Biochemist: The target is a DUF2200 domain-containing protein, with this sequence: MLSTRPADAGYPDGMSRVFTMSVASVYVHYVAKAERKGRTRADVDEVTRWLTGFSQSELEAHLTAGTTFEDFFAAAHLNPEATKITGVICGIRVEEIDDPLMQKIRYLDKLVDEVARGKQMSRILRG

The starting design is a 70-residue minibinder: MSLKEEILKALENGDDERLLELFENLPEVAKEFKSLKEFKKFFSSVVEEFGIGAVFYKDGEDELKKREKQ

In silico complex, binder last:
Amino acid sequence: MLSTRPADAGYPDGMSRVFTMSVASVYVHYVAKAERKGRTRADVDEVTRWLTGFSQSELEAHLTAGTTFEDFFAAAHLNPEATKITGVICGIRVEEIDDPLMQKIRYLDKLVDEVARGKQMSRILRG
Amino acid sequence: MSLKEEILKALENGDDERLLELFENLPEVAKEFKSLKEFKKFFSSVVEEFGIGAVFYKDGEDELKKREKQ
């Protein structure tokens, strides 16, 4: 069984593994999942841009450069409507996540999941 | 070694590429579980430790729901 990590606010960099992974290393799998469900790379890019405030060229530059999740979200101008991203993904309620960086990563996870599930873009992009 | 055990090994070894590869094959992983409840508990624990991959959960859920209808 996987050992549980302390979930309290005092857990220093406990989830730092994903924080220092490149966004690009995960993004290819986001795109693959969306494409298997009949959606497109463009749909994944659109939700990512909506969340981060990046232009398409800024997003592509980060992916090419191998920008880490930590640096990616530090450079982002997070959409203020992101707080409307609520609900459960894989047993995790995104609005209840305490670590701000982890929450932003889960926001992205949630949006990509909704793309793959075939939700209308107008319902995915809150606000 | 079972696919479940391969996930646990990849977590232990820090083998991020293998973990993501296994997540793409989640329907086959899900077949190793007795119930959706056990699968959900396992996979959510993996995502909490790894920090990413929750987006793949529905693929495993869908596989187990097929089995429950049979």

How does it sit on the target?

Structural biologist: The structures and effects on binding are all computed, not measured, and may be mistaken. On binder helix 4, V55 nestles among target Y30, K33, V112 and D113, while D59 forms salt bridges with target K33 and K37. Helix 3 lies against target C90, R17 and M21, and the following loop meets target V18, V26 and R106. Helix 2 adds salt bridges from D16 to target R17 and from E24 to target R36.

Biochemist: What does F43R, in binder helix 3, do?

Structural biologist: Predicted affinity decreases sharply. Binder F43 rests against target C90, and with arginine the binder cannot be placed reliably. A charged group is probably a poor substitute for an aromatic ring beside that fairly nonpolar cysteine.

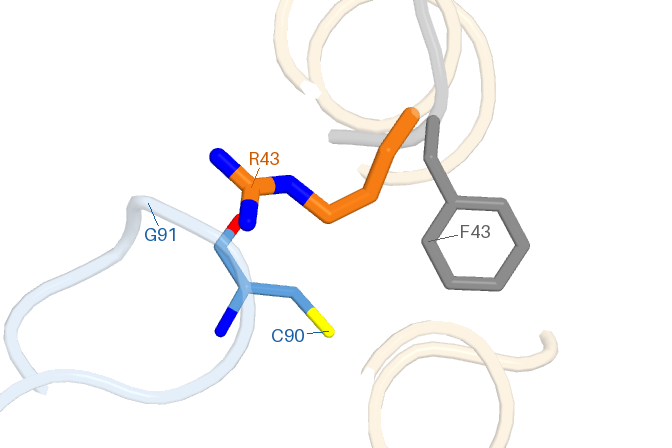
Binder F43R near target C90 and G91, with the old side chain gray, the new one orange and target residues blue. Here and below, any dashes link polar atoms that lie close in one sampled model; the description keeps to bonds found in a majority of the models.

Biochemist: And V47M, one turn along that helix?

Structural biologist: That candidate is a poorer predicted binder than the start. Binder V47 only grazes target C90 and R106, and methionine leaves the binding arrangement uncertain. The space may suit a compact side chain better than a long, flexible one.

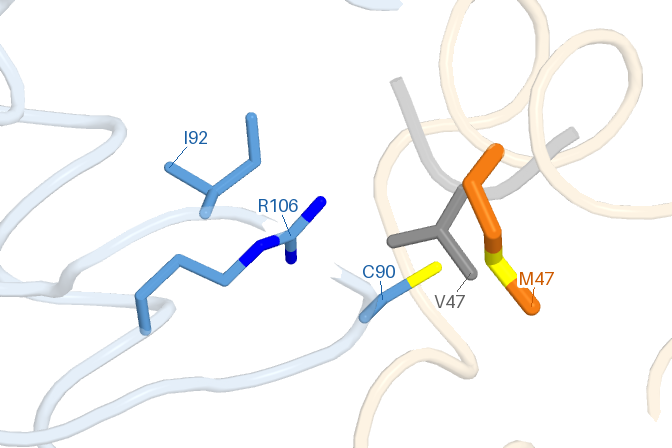
Binder V47M with target C90, I92 and R106.

Biochemist: How does A54S in binder helix 4 fare?

Structural biologist: Predicted affinity is essentially unchanged, so the start remains the best design so far. Serine keeps alanine's contact with target I89 and adds side-chain and backbone hydrogen bonds to target D109, while binder L20 gains contact with target V26. The cost of stripping water from the polar groups may cancel those gains.

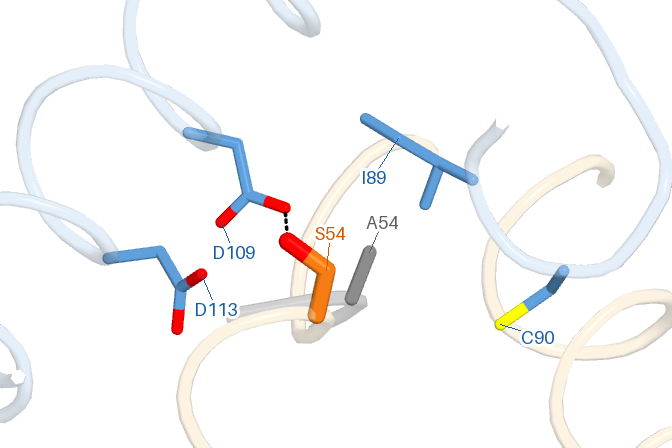
Binder A54S with target I89, C90, D109 and D113.

Biochemist: What about V55Y, next door?

Structural biologist: It is expected to reduce affinity greatly. Binder V55 fits between target Y30, K33, V112 and D113, whereas the tyrosine candidate has no dependable placement. I infer that the ring is too large for that niche.

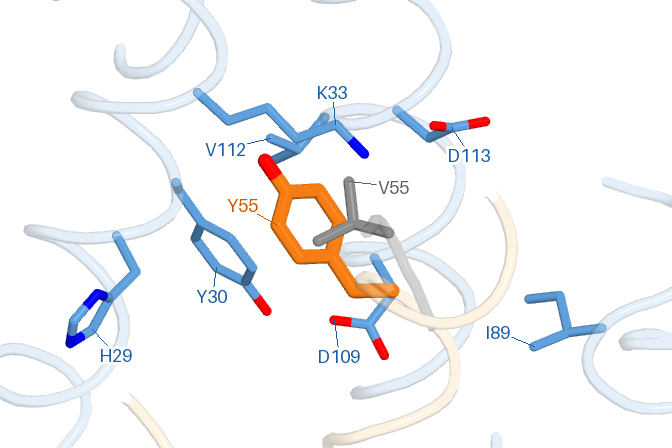
Binder V55Y amid target residues including Y30, K33, V112 and D113.

Biochemist: And V55E at the same position?

Structural biologist: This is far inferior to the start by the score. Valine's packing gives way to an uncertain complex. Although target K33 could offer a positive partner, glutamate would bring negative charge near target D109 and D113. Both replacements suggest a need for a compact, nonpolar side chain.

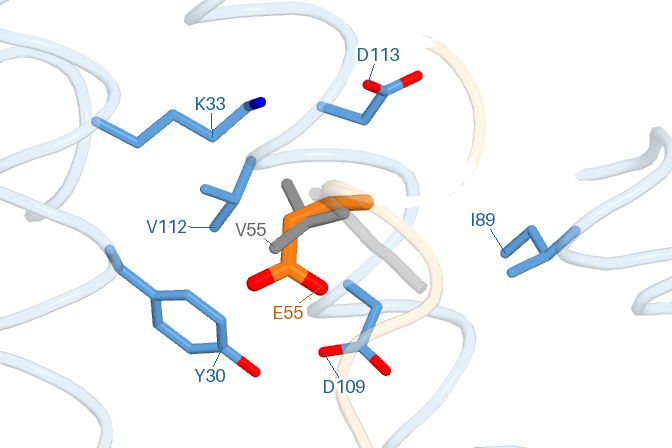
Binder V55E amid target residues including K33, D109 and D113.

Biochemist: What happens with G51I, in the loop before binder helix 4?

Structural biologist: The modelled interface deteriorates severely. Binder G51 makes a backbone hydrogen bond to target R106, and no convincing complex emerges with isoleucine. Glycine probably permits a close approach or a backbone turn that a branched side chain obstructs.

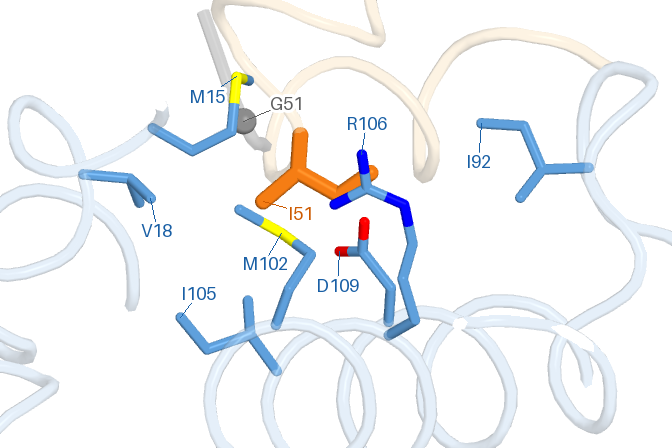
Binder G51I laid onto the earlier design's pose, near target V18, M102, I105 and R106.

Biochemist: What about I52A, in the same loop?

Structural biologist: Predicted affinity increases, making this the best design so far. Isoleucine touches target V18 and V26; alanine touches target V18 and M21. Binder V47 now meets target C90, and binder A54 shifts from target I89 to R106. The smaller side chain may let this whole stretch settle more comfortably.

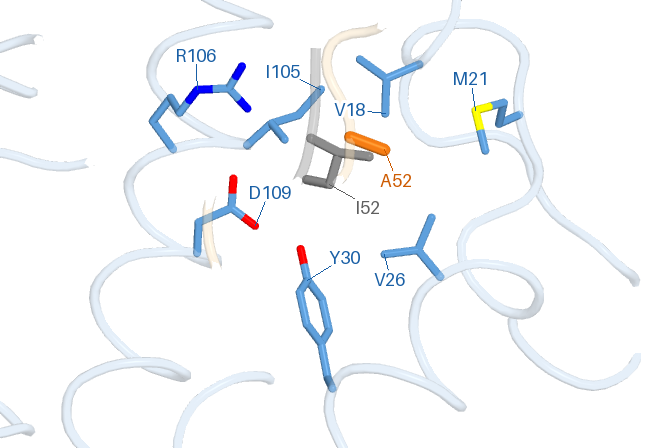
Binder I52A with nearby target residues including V18, M21 and V26.

Biochemist: With I52A carried forward, what does E24A in binder helix 2 do?

Structural biologist: It is expected to enhance affinity, and it is kept. Glutamate lies against target H29 and R36, with a hydrogen bond to the first and a salt bridge to the second. Alanine scarcely reaches either, and binder A52 loses contact with target M21. These losses don't explain the gain, though exposed polar pairs may repay little of the cost of immobilizing a long side chain.

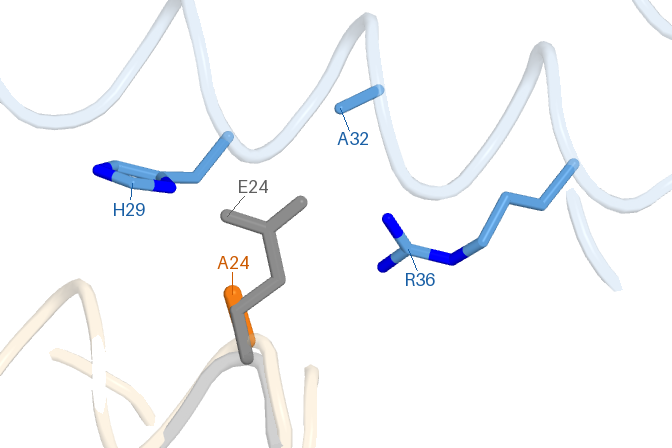
Binder E24A with target H29, A32 and R36.

Biochemist: And adding F50S, at the end of binder helix 3?

Structural biologist: The modelled interface improves, so I52A+E24A+F50S becomes the best design so far. The ring's packing against target R17 and M21 disappears, but backbone hydrogen bonds to target S16 and V18 persist. Binder G14 gains a backbone hydrogen bond to target R17, which no longer packs against binder D16. Binder L20 trades target H29 for S25, and binder A24 meets target H29. Removing the ring may let its neighbors seat better.

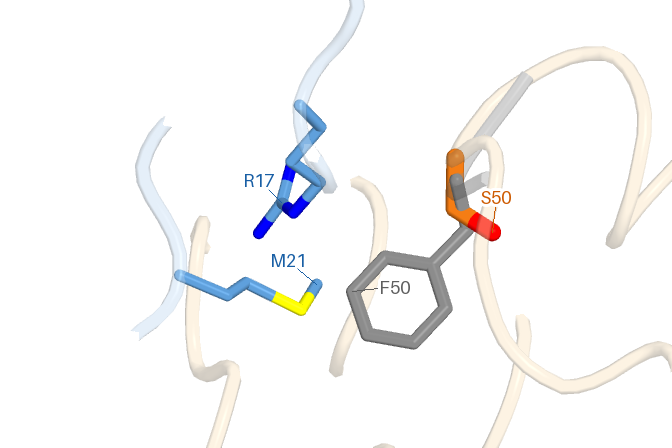
Binder F50S with target R17 and M21.

Biochemist: What does A54S do in this version of the binder?

Structural biologist: Here it gives a much poorer predicted binder. Serine retains alanine's contact with target R106 and hydrogen-bonds to target D109, while target H29 switches from binder A24 back to L20. The contacts don't account for so large a drop, but they show that a new hydrogen bond guarantees nothing. The same replacement can be neutral in one design and costly in another.

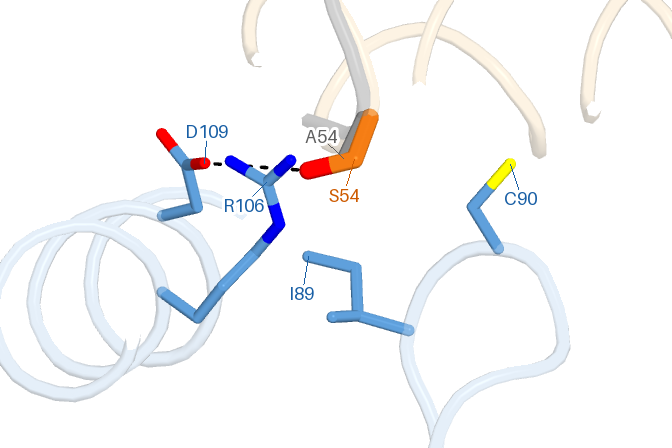
Binder A54S with target I89, C90, R106 and D109.

Biochemist: How does Y57N in binder helix 4 compare?

Structural biologist: Predicted affinity decreases steeply. Binder Y57 leans on target C90, and with asparagine the binder's position becomes unclear. A short polar amide probably cannot supply the ring's broad packing surface.

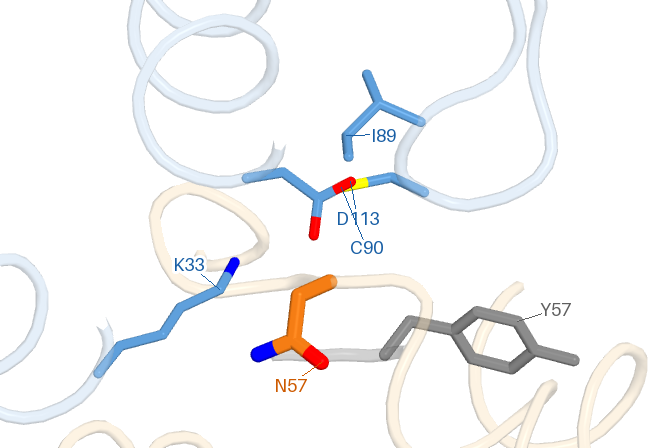
Binder Y57N with target K33, I89, C90 and D113.

Biochemist: Back in binder helix 2, what about A24M?

Structural biologist: By the score, it is far inferior to the best design so far. Methionine preserves alanine's contact with target H29 and adds a backbone hydrogen bond to target R36, while binder A54 regains target I89. Those gains leave the result unexplained. Since alanine outperforms both glutamate and methionine, small size may be what matters here.

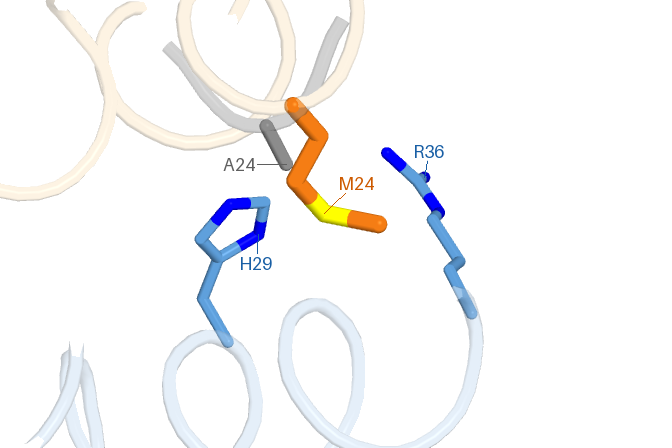
Binder A24M with target H29 and R36.

Biochemist: What follows from D16R, in the same helix?

Structural biologist: That replacement is expected to reduce affinity substantially. Binder D16 forms a salt bridge with target R17 and touches target M21; the arginine candidate finds no trustworthy fit. Reversing the charge likely turns attraction into repulsion.

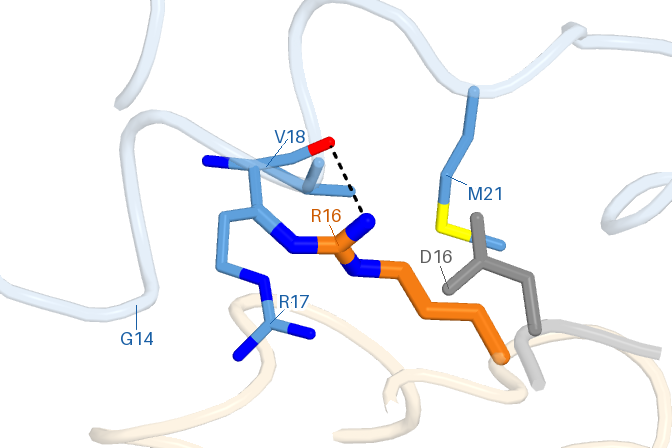
Binder D16R with target G14, R17, V18 and M21.

Biochemist: And L20Y, a turn farther on?

Structural biologist: The modelled interface deteriorates markedly. Leucine contacts target S25 and V26, whereas tyrosine spans target M21, V26 and H29. Despite some new packing nearby, binder G14, A24 and A52 lose their respective contacts with target R17, H29 and V18. Binder D59 also ends up near the like-charged target D113. The larger ring seems to push the interface out of register.

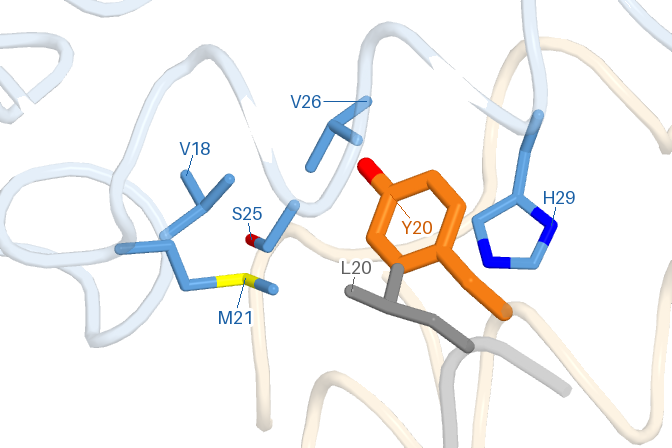
Binder L20Y with target V18, M21, S25, V26 and H29.

Biochemist: What is the effect of D59W in binder helix 4?

Structural biologist: It makes a far poorer predicted binder. Binder D59 pairs with target K33 in a salt bridge, and with tryptophan the docking is unreliable. Lost charge, added bulk or both could be responsible.

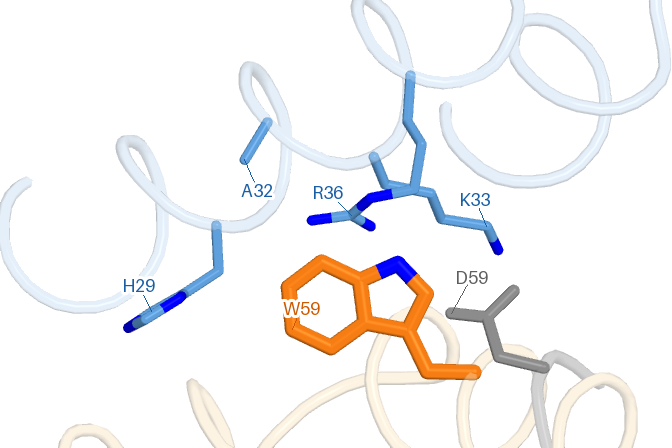
Binder D59W with target H29, A32, K33 and R36.

Biochemist: How about E48K in binder helix 3?

Structural biologist: There is a large decrease in predicted affinity. Glutamate has no consistent target partner, and lysine merely brushes target Y11, so local contacts offer little explanation. Elsewhere, binder G14 and A24 lose their contacts with target R17 and H29, which pack against binder D16 and L20 instead. The charge reversal might act indirectly on how the binder sits.

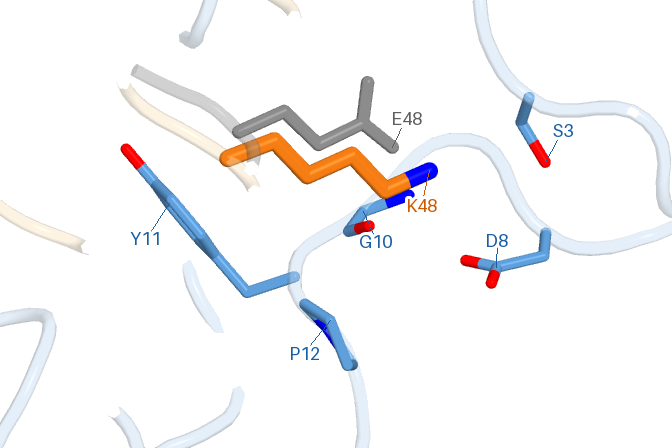
Binder E48K with target S3, D8, G10, Y11 and P12.

Biochemist: What does F56H do in binder helix 4?

Structural biologist: That candidate is greatly inferior by the score. Phenylalanine lies against both target H29 and K33, but histidine keeps only the first, and binder K58 loses contact with target R117. The smaller, more polar ring probably covers the hydrocarbon stem of target K33 less well.

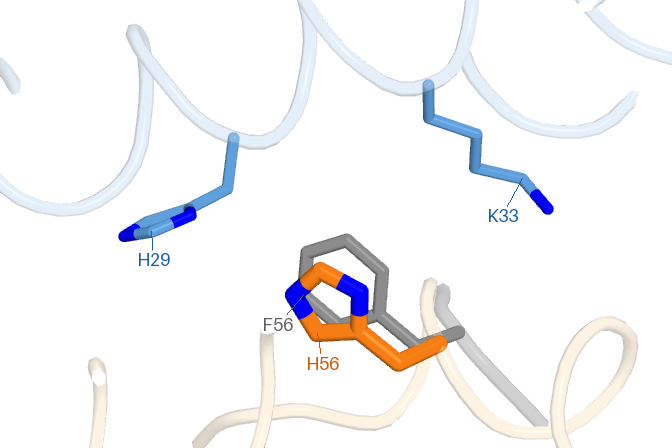
Binder F56H with target H29 and K33.

Biochemist: And A54H, on the same helix?

Structural biologist: Predicted affinity decreases by a wide margin. Histidine keeps alanine's contact with target R106 and also reaches target I89 and C90, but binder G14 loses its backbone hydrogen bond to target R17. Taken with the serine result in this design, that suggests the position now prefers a small nonpolar side chain.

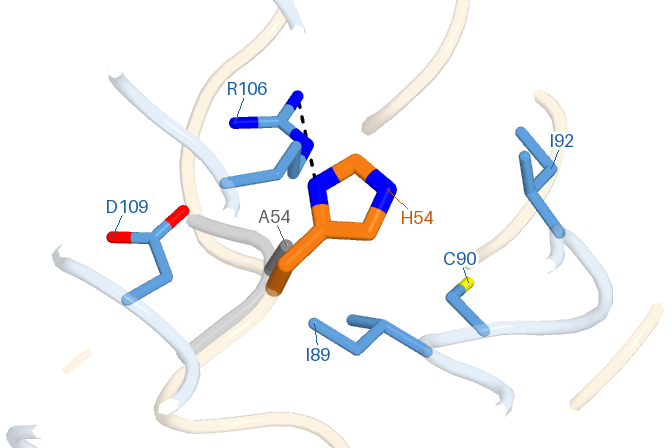
Binder A54H with target I89, C90, I92, R106 and D109.

Biochemist: Which design comes out best overall?

Structural biologist: I52A+E24A+F50S, a much better predicted binder than the start, with a confidently modelled interface. Each retained replacement shrinks a side chain. Its sequence is: MSLKEEILKALENGDDERLLELFANLPEVAKEFKSLKEFKKFFSSVVEESGAGAVFYKDGEDELKKREKQ

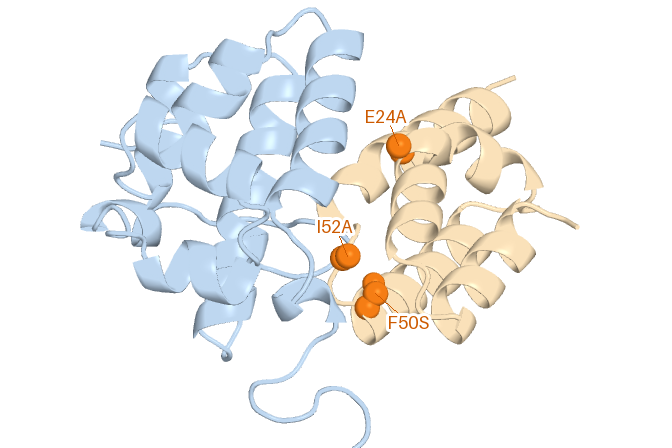
The whole final complex, with the target pale blue, the binder pale orange and side chains that differ from the start as orange spheres.

Biochemist: So what does this target want from a binder?

Structural biologist: The predictions favor a compact nonpolar anchor, binder V55, among target Y30, K33, D109, V112 and D113. Around it they favor aromatic packing, with binder F43 and Y57 against target C90 and binder F56 against target H29 and K33. Modest aliphatic side chains suit binder V47, beside target C90, and binder L20, beside target S25 and V26. Acidic binder D16 and D59 complement target R17 and K33.

Elsewhere they favor small binder residues: alanine at 24, 52 and 54, serine at 50 and glycine at 51, with the last two making backbone hydrogen bonds to target S16, V18 and R106. They argue against extra bulk at binder positions 20, 24, 47, 51, 54 and 55, charged or more polar substitutes for the anchor and its aromatic neighbors, and charge reversal at binder D16 or E48. A close overall fit appears to matter more than additional contacts.